Student: The target is the peptidoglycan binding-like domain-containing protein from Actinomadura craniellae.

Target sequence: MWQYILYADNNMLWSEVDCVFGGGTAAATRQWQRAEGLTADGVVGPNTRGRADNYLAANGTAVTYFGATGTLSFTRSSGAGYYYYNGIRITYNRSGGTLPGC

Starting antibody Fv: VH: QVQLQETGGGLVQPGASMKLSCKASGFELEDYNMYWVRQRPGQGLEWVAWIYADDDSTDYNDKVKGRATITRDTSSNTAYLQMSSLTSEDTAVYYCARLGNNDGYWGQGTTVTVSS VL: DIVLTQTPLTLPVSPGQRATISCRASQSLLRRNKNFLQWYQQKPGQPPKLLVYWASNLVSGVPARFSGSGSGTDFTLTIHPVEPEDFATYFCQQSDEISRTFGGGTKLEIK

Predicted complex (target, then binder):
């Protein structure tokens, strides 16, 4: 999910979305954090996730992210704390983590 | 229908501990950030603690940091606030709340009175 | 933490008049064309009741005599005309940061 948000907010190209939280993702995260007025540490902590959550809207299990360049659609699994993109389970990616599915 | 119900308030002695419960219904507690907010007699609202839905990260108001713990049990759909070393400054109505970026759901509150 | 300063602390009005309540934030709450500010009403012995979200959006079922306005750091709740059931305390609350903070409150009193 996080790399999709970086893409939707013009911090990462679609071709760079590889579902791996590496140096490129950390650099794009710091860029996003600076644009949002947050500490630019490259780590997706509660303050970073909370700011991004402000750009989400839910209608039942359908969740839309209103990005700077466009919207993304997700499905939230009720009671599981997961998001789905094109039927593939995803989560917020953290520093040094790998996203399940892309 | 979203509902929140606090329990565990009452009269406590200075220096004692308390544990407050918040039963949620109409939504899954693991999907939403949850808050404890208190209101001292004749005063405004003050956040006490929050727990983040995705990873159970927590933070606390400086006035309670080091003596407060917010937790949740997703199997019972219940959030908790534990506080120790209570003083008269902790006398308040304690609310649990679901505070989104554009909504707010509150329980009826539970009153904690530290000493007479 | 974001500081919200409300004025006045007490606002005496008569039923039928206009009430204007101000909230000032220590930083801008405007992000991507949304202001992350809410208004609540609280009557004695009751929890806060949400009236307005994102500075100007009225919650369904809240009477049209309530309106919110403002942007960035300066926000206003207006009640016109004031009805007898509107005498209560009003709080602003910000949702820009995960640590939600509240204004000190404005008590709307019968004049």

Every structure and verdict on binding here comes from prediction, not measurement.

Numbering each chain sequentially, what happens with heavy Tyr52 to Arg, heavy Asp54 to Ser and light Arg32 to Tyr?

Tutor: Heavy Tyr52 hydrogen-bonds to target Asp53, and heavy Asp54 pairs with target Arg49. Light Arg32 forms salt bridges with target Asp9 and Glu36. The candidate ranks far lower, with no reliable pose. Losing charge pairs while putting arginine near target Arg49 may explain it.

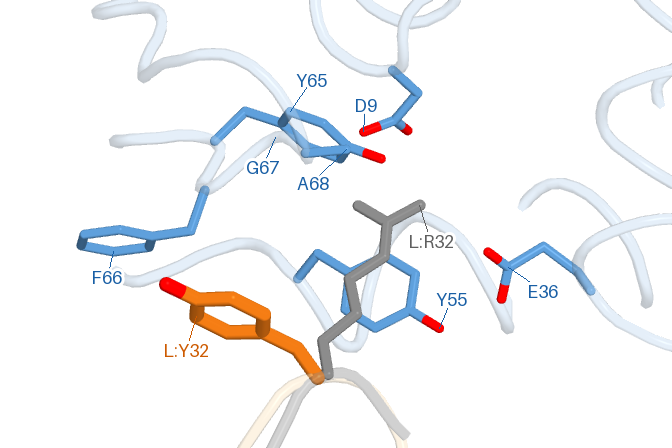
Light Arg32 to Tyr on the earlier pose, near target Asp9 and Glu36, with the old side chain gray, the new orange and the target blue. Only one of the repeated predictions is pictured each time, with dashes for its possible hydrogen bonds; the text follows the consensus of the predictions, so the two can differ.

Student: What about heavy Asp55 to Lys and light Ile98 to Arg?

Tutor: Heavy Asp55 pairs with target Arg94, while light Ile98 grazes target Pro46 and Asn47. This is predicted to weaken binding greatly, and no placement is trustworthy. Both changes add positive charge facing an arginine-rich surface, probably causing repulsion.

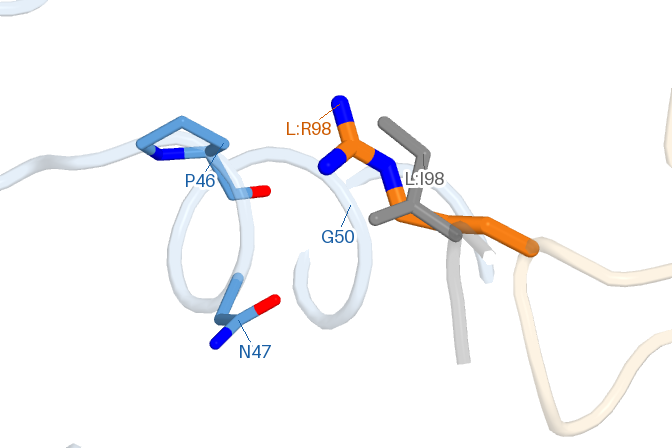
Light Ile98 to Arg, near target Pro46 and Asn47.

Student: And light Arg31 to Gly with light Arg32 to Glu?

Tutor: Light Arg31 bonds to target Glu36's backbone and lies against target Arg51 and Tyr55, while light Arg32 holds its salt bridges. The modelled interface deteriorates sharply, leaving the pose uncertain. Glutamate would face target Asp9 and Glu36, so this patch seems to need a positive partner.

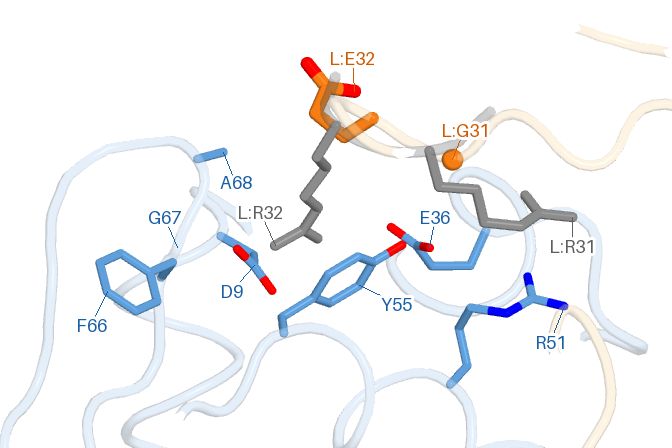
Light Arg31 to Gly and Arg32 to Glu on the earlier pose, near target Asp9, Glu36 and Arg51.

Student: How about heavy Tyr52 to Asp and light Ser95 to His?

Tutor: Besides its bond to target Asp53, heavy Tyr52 rests against target Pro46 and Arg49. Light Ser95 bonds to target Asn54 through its own backbone. The candidate ranks higher and becomes the best design so far. Heavy Asp52 forms a salt bridge with target Arg49, and light His95 adds side-chain bonding and packing with target Asn54. Either could account for the gain.

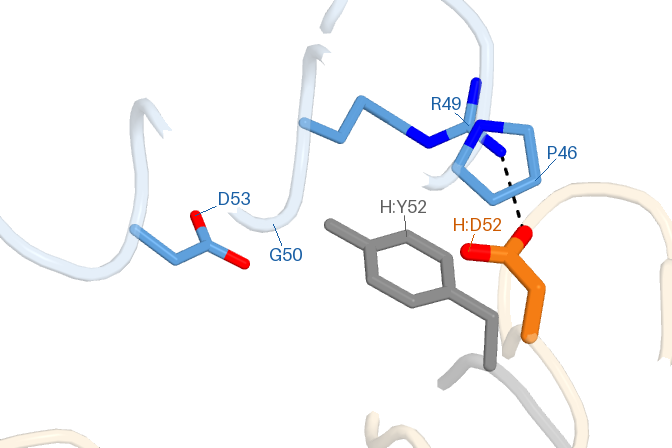
Heavy Tyr52 to Asp, near target Pro46, Arg49 and Asp53.

Student: From there, what about heavy Asn101 to Gln, heavy Asp103 to Gly and light Phe36 to Gly?

Tutor: Heavy Asn101, in CDR-H3, touches target Asn54 and bonds to target Leu56's backbone. Heavy Asp103 brushes target Ala58, and light Phe36 covers target Arg51, Asn54 and Tyr55. These changes are predicted to destabilize the complex severely, with no dependable pose. Removing the ring may leave a gap against that helix, though the other changes could matter too.

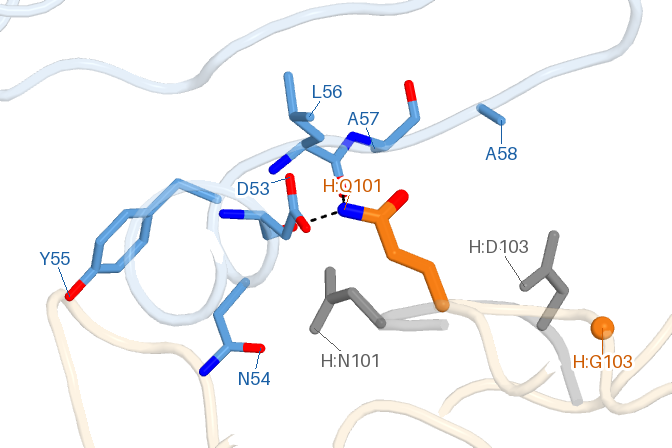
Heavy Asn101 to Gln and Asp103 to Gly, near target Asn54, Leu56 and Ala58.

Student: Suppose we change heavy Asp52 to Tyr, Asp54 to Tyr and Asp55 to Glu?

Tutor: All these CDR-H2 aspartates pair with target Arg49, and heavy Asp54 also reaches target Arg94. The candidate ranks lower. Heavy Tyr52 hydrogen-bonds to target Arg49 and Asp53, heavy Tyr54 bonds to target Arg76, and heavy Glu55 bridges target Arg49 and Arg94. The new bonds apparently cannot make up for the reduced negative charge.

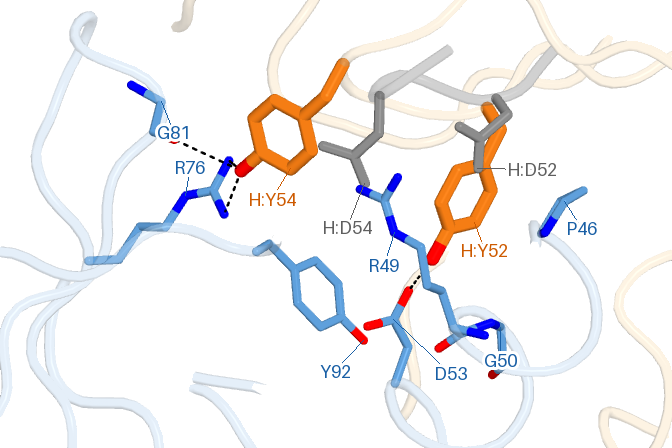
Heavy Asp52 to Tyr and Asp54 to Tyr, near target Arg49, Asp53 and Arg76.

Student: What of heavy Asp31 to Tyr, heavy Asn102 to Thr and light Trp54 to Tyr?

Tutor: Heavy Asp31 bonds with target Arg76 and Gly81, and heavy Asn102 with target Ala58's backbone. Light Trp54 bonds to target Asn54's backbone and lies against target Tyr55 and Phe66. Predicted binding weakens drastically, and the pose is unresolved. Each change could disturb a hydrogen bond, so none can be singled out.

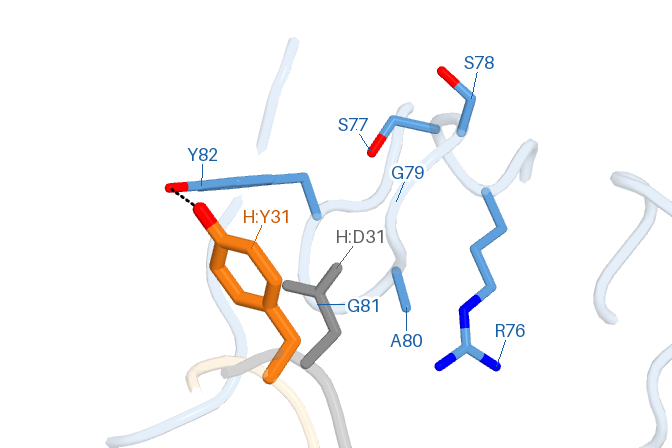
Heavy Asp31 to Tyr, near target Arg76 and Gly81.

Student: And heavy Tyr32 to Glu, Asp54 to Tyr and Ser57 to Thr?

Tutor: Heavy Tyr32 only skims target Arg76, as heavy Ser57 does target Pro46. Heavy Asp54 pairs with target Arg49 and Arg94. The modelled interface improves, making this the best design so far. Heavy Glu32 gains a salt bridge to target Arg76, heavy Thr57 settles against target Pro46, and heavy Tyr54 meets target Arg49, Tyr92 and Asn93. That same tyrosine appeared in a lower-ranked candidate, so it may be acceptable here because heavy Asp52 and Asp55 remain.

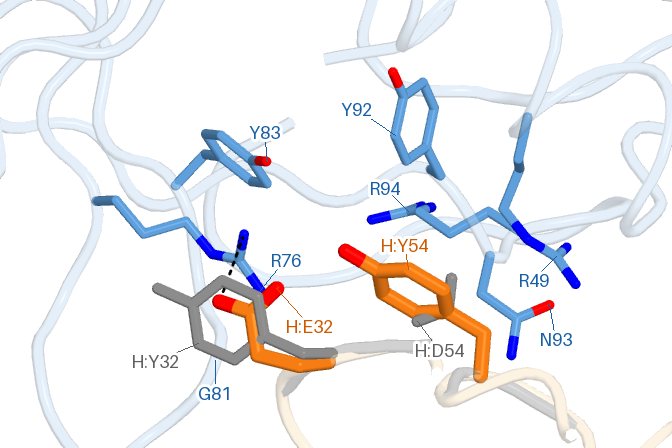
Heavy Asp54 to Tyr and Tyr32 to Glu, near target Arg49, Arg76 and Tyr92.

Student: Building on that, how do heavy Asp55 to Glu, heavy Asp103 to Phe and light Arg31 to Gly fare?

Tutor: Heavy Asp55 contacts target Pro46 and Arg49, heavy Asp103 hardly reaches target Ala58, and light Arg31 meets target Glu36 and Arg51. The combination is predicted to weaken binding. Heavy Glu55 switches to target Arg94, heavy Phe103 leans on target Ala58, and light Gly31 loses the bond to target Glu36. The losses may outweigh the added packing.

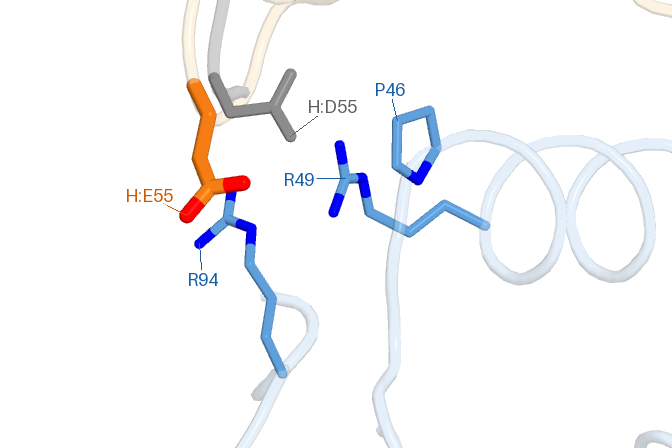
Heavy Asp55 to Glu, near target Pro46, Arg49 and Arg94.

Student: What about heavy Asp31 to Ile, Tyr54 to Pro and Asp55 to Tyr?

Tutor: Heavy Asp31 bonds with target Arg76 and Gly81, while heavy Tyr54 and Asp55 both engage target Arg49. The candidate ranks much lower. Heavy Ile31 merely touches target Gly81 and Tyr82, heavy Pro54 has no lasting contact, and heavy Tyr55 lies against target Arg49 without a salt bridge. Stripping acids from a basic surface is probably costly, and proline may distort the loop.

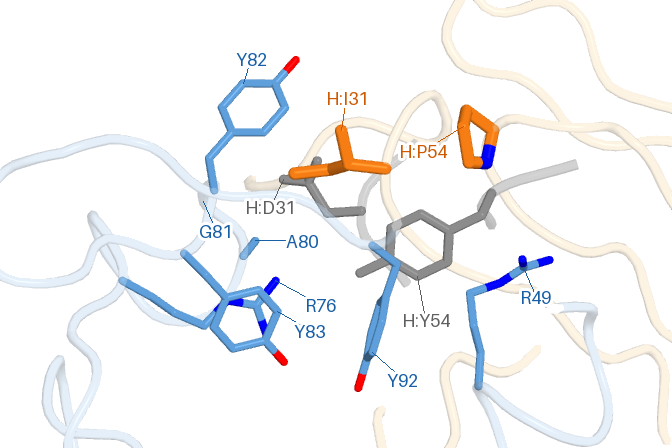
Heavy Asp31 to Ile and Tyr54 to Pro, near target Arg49, Arg76 and Gly81.

Student: And heavy Asp52 to Lys with light Phe36 to Leu?

Tutor: Heavy Asp52 pairs with target Arg49, and light Phe36 covers target Arg51, Asn54 and Tyr55. The modelled interface deteriorates badly, and no credible pose emerges. Lysine probably repels target Arg49, as arginine may have done at this position, while leucine offers less flat surface.

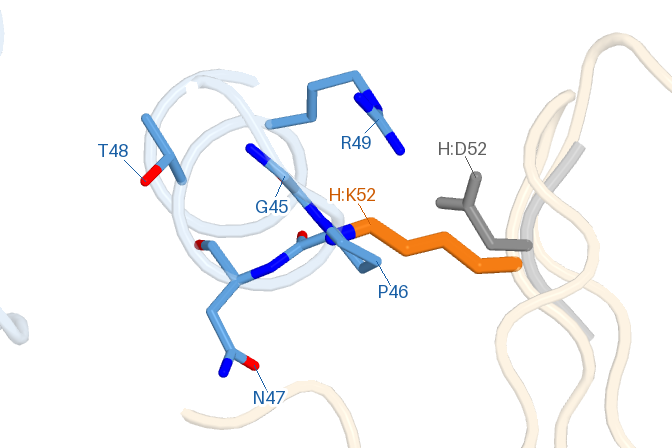
Heavy Asp52 to Lys on the earlier pose, near target Pro46 and Arg49.

Student: How about heavy Asp103 to Glu, heavy Gly104 to Ser and light Ile98 to Leu?

Tutor: Heavy Asp103 grazes target Ala58, heavy Gly104 has no stable contact, and light Ile98 sits against target Pro46 and Asn47. Together these are predicted to stabilize the complex, giving a new best design so far. Heavy Glu103 reaches target Arg76, which heavy Glu32 releases, and heavy Asp31 now pairs with target Arg89. Light Leu98 keeps the same partners, and heavy Ser104 stays clear of the target. Glutamate's extra reach is a plausible cause, though it is not isolated.

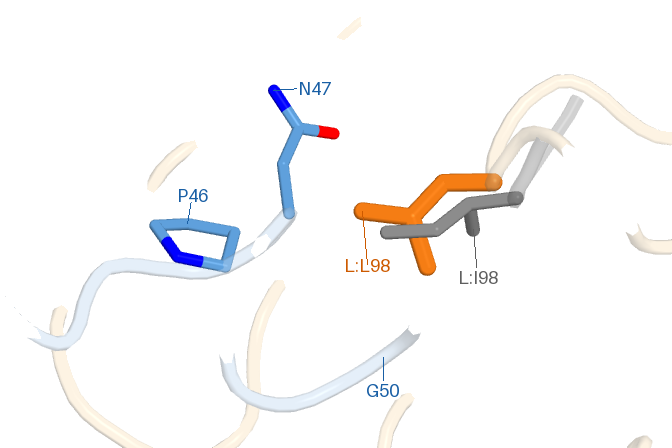
Light Ile98 to Leu, near target Pro46 and Asn47.

Student: On that design, what about light His95 to Ser and Leu98 to Pro?

Tutor: Light His95 bonds and nestles against target Asn54, while light Leu98 contacts target Pro46 and Asn47. Predicted binding weakens. Light Ser95 retains only the backbone bond, and light Pro98 scarcely reaches target Asn47. Both smaller side chains seem to leave CDR-L3 fitting less closely.

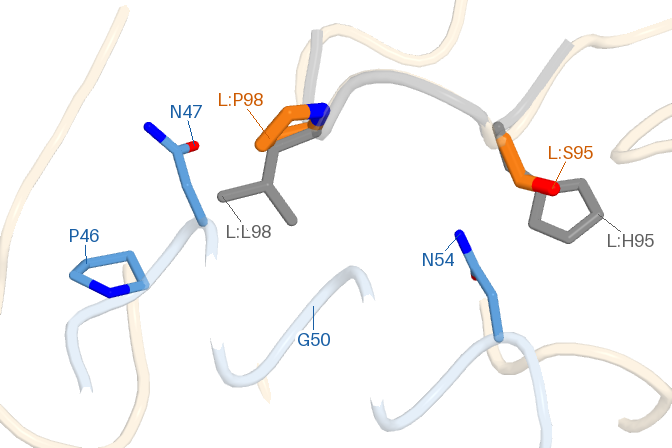
Light Leu98 to Pro and His95 to Ser, near target Pro46, Asn47 and Asn54.

Student: And heavy Phe27 to Tyr, heavy Arg98 to Ile and light Phe36 to His?

Tutor: Heavy Phe27 brushes target Gly79. Heavy Arg98 bonds to that glycine's backbone, despite lying near target Arg76, and light Phe36 covers the helix. This candidate ranks lower. Neither new heavy residue holds a contact, light His36 misses target Arg51, and heavy Asp31 loses target Arg89. Relieving a like-charge pairing apparently does not repay those losses.

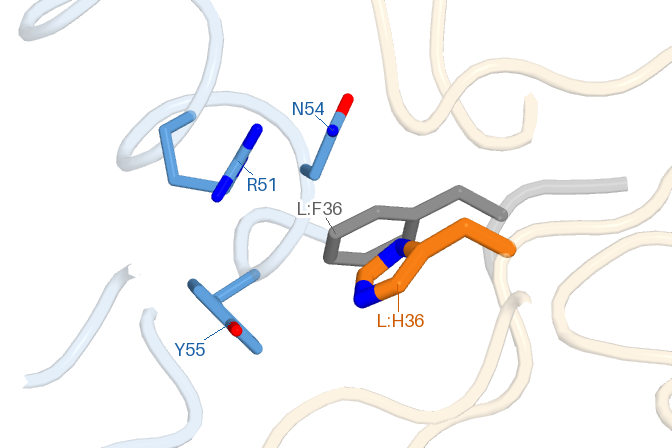
Light Phe36 to His, near target Arg51, Asn54 and Tyr55.

Student: What happens with heavy Tyr54 to His, light Arg32 to Asp and light Asp96 to Glu?

Tutor: Heavy Tyr54 rests against target Arg49 and Arg94. Light Arg32 pairs with target Asp9 and Glu36, and light Asp96 with target Arg51. The modelled interface deteriorates. Heavy His54 keeps only target Arg49, while light Glu96 preserves its salt bridge. Light Asp32 bonds to target Tyr55 but faces target Glu36 with like charge, making the reversal the likeliest cause.

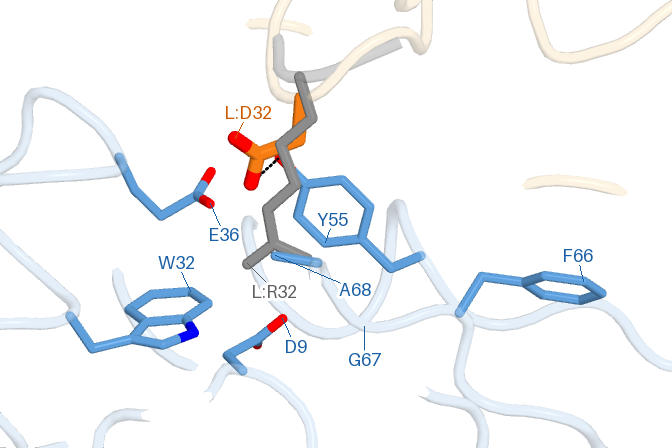
Light Arg32 to Asp, near target Asp9, Glu36 and Tyr55.

Student: Which design is best overall?

Tutor: It is the candidate that introduced heavy Glu103, heavy Ser104 and light Leu98. It also carries heavy Glu32, Asp52, Tyr54 and Thr57, and light His95. It ranks far higher than the start, with a confidently predicted interface.

Its sequence: VH: QVQLQETGGGLVQPGASMKLSCKASGFELEDENMYWVRQRPGQGLEWVAWIDAYDDTTDYNDKVKGRATITRDTSSNTAYLQMSSLTSEDTAVYYCARLGNNESYWGQGTTVTVSS VL: DIVLTQTPLTLPVSPGQRATISCRASQSLLRRNKNFLQWYQQKPGQPPKLLVYWASNLVSGVPARFSGSGSGTDFTLTIHPVEPEDFATYFCQQHDELSRTFGGGTKLEIK

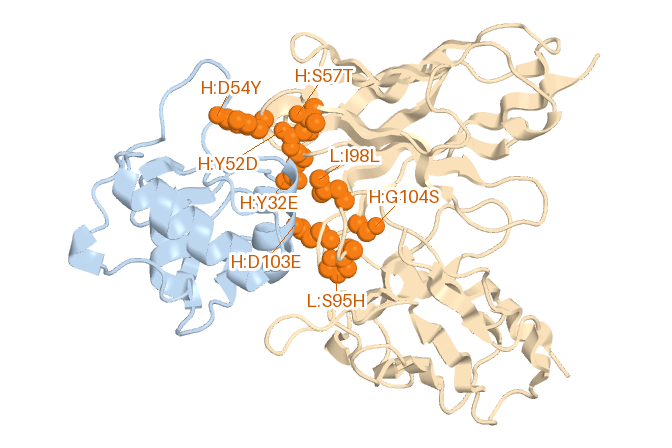
The whole final complex, with the target pale blue, the binder pale orange and side chains that differ from the start as orange spheres.

Student: So what does this target want from a binder?

Tutor: The predictions favor acids facing its arginines: heavy Asp52 for target Arg49, heavy Glu103 for target Arg76, heavy Asp31 for target Arg89 and light Asp96 for target Arg51. The acidic patch at target Asp9 and Glu36 suits the opposite charge, supplied by light Arg32.

Around target Asn54 and Tyr55, they favor the rings of light Phe36, Trp54 and His95, with heavy Asn101 and Asn102 bonding to the nearby target backbone. Target Pro46 suits nonpolar contact from heavy Trp50, heavy Thr57 and light Leu98.

They disfavor positive charge at heavy positions 52 and 55, acids at light position 32, shrinking light Phe36 or Arg31, and proline at heavy 54 or light 98. Since every candidate combines changes, these preferences remain inferences about individual residues.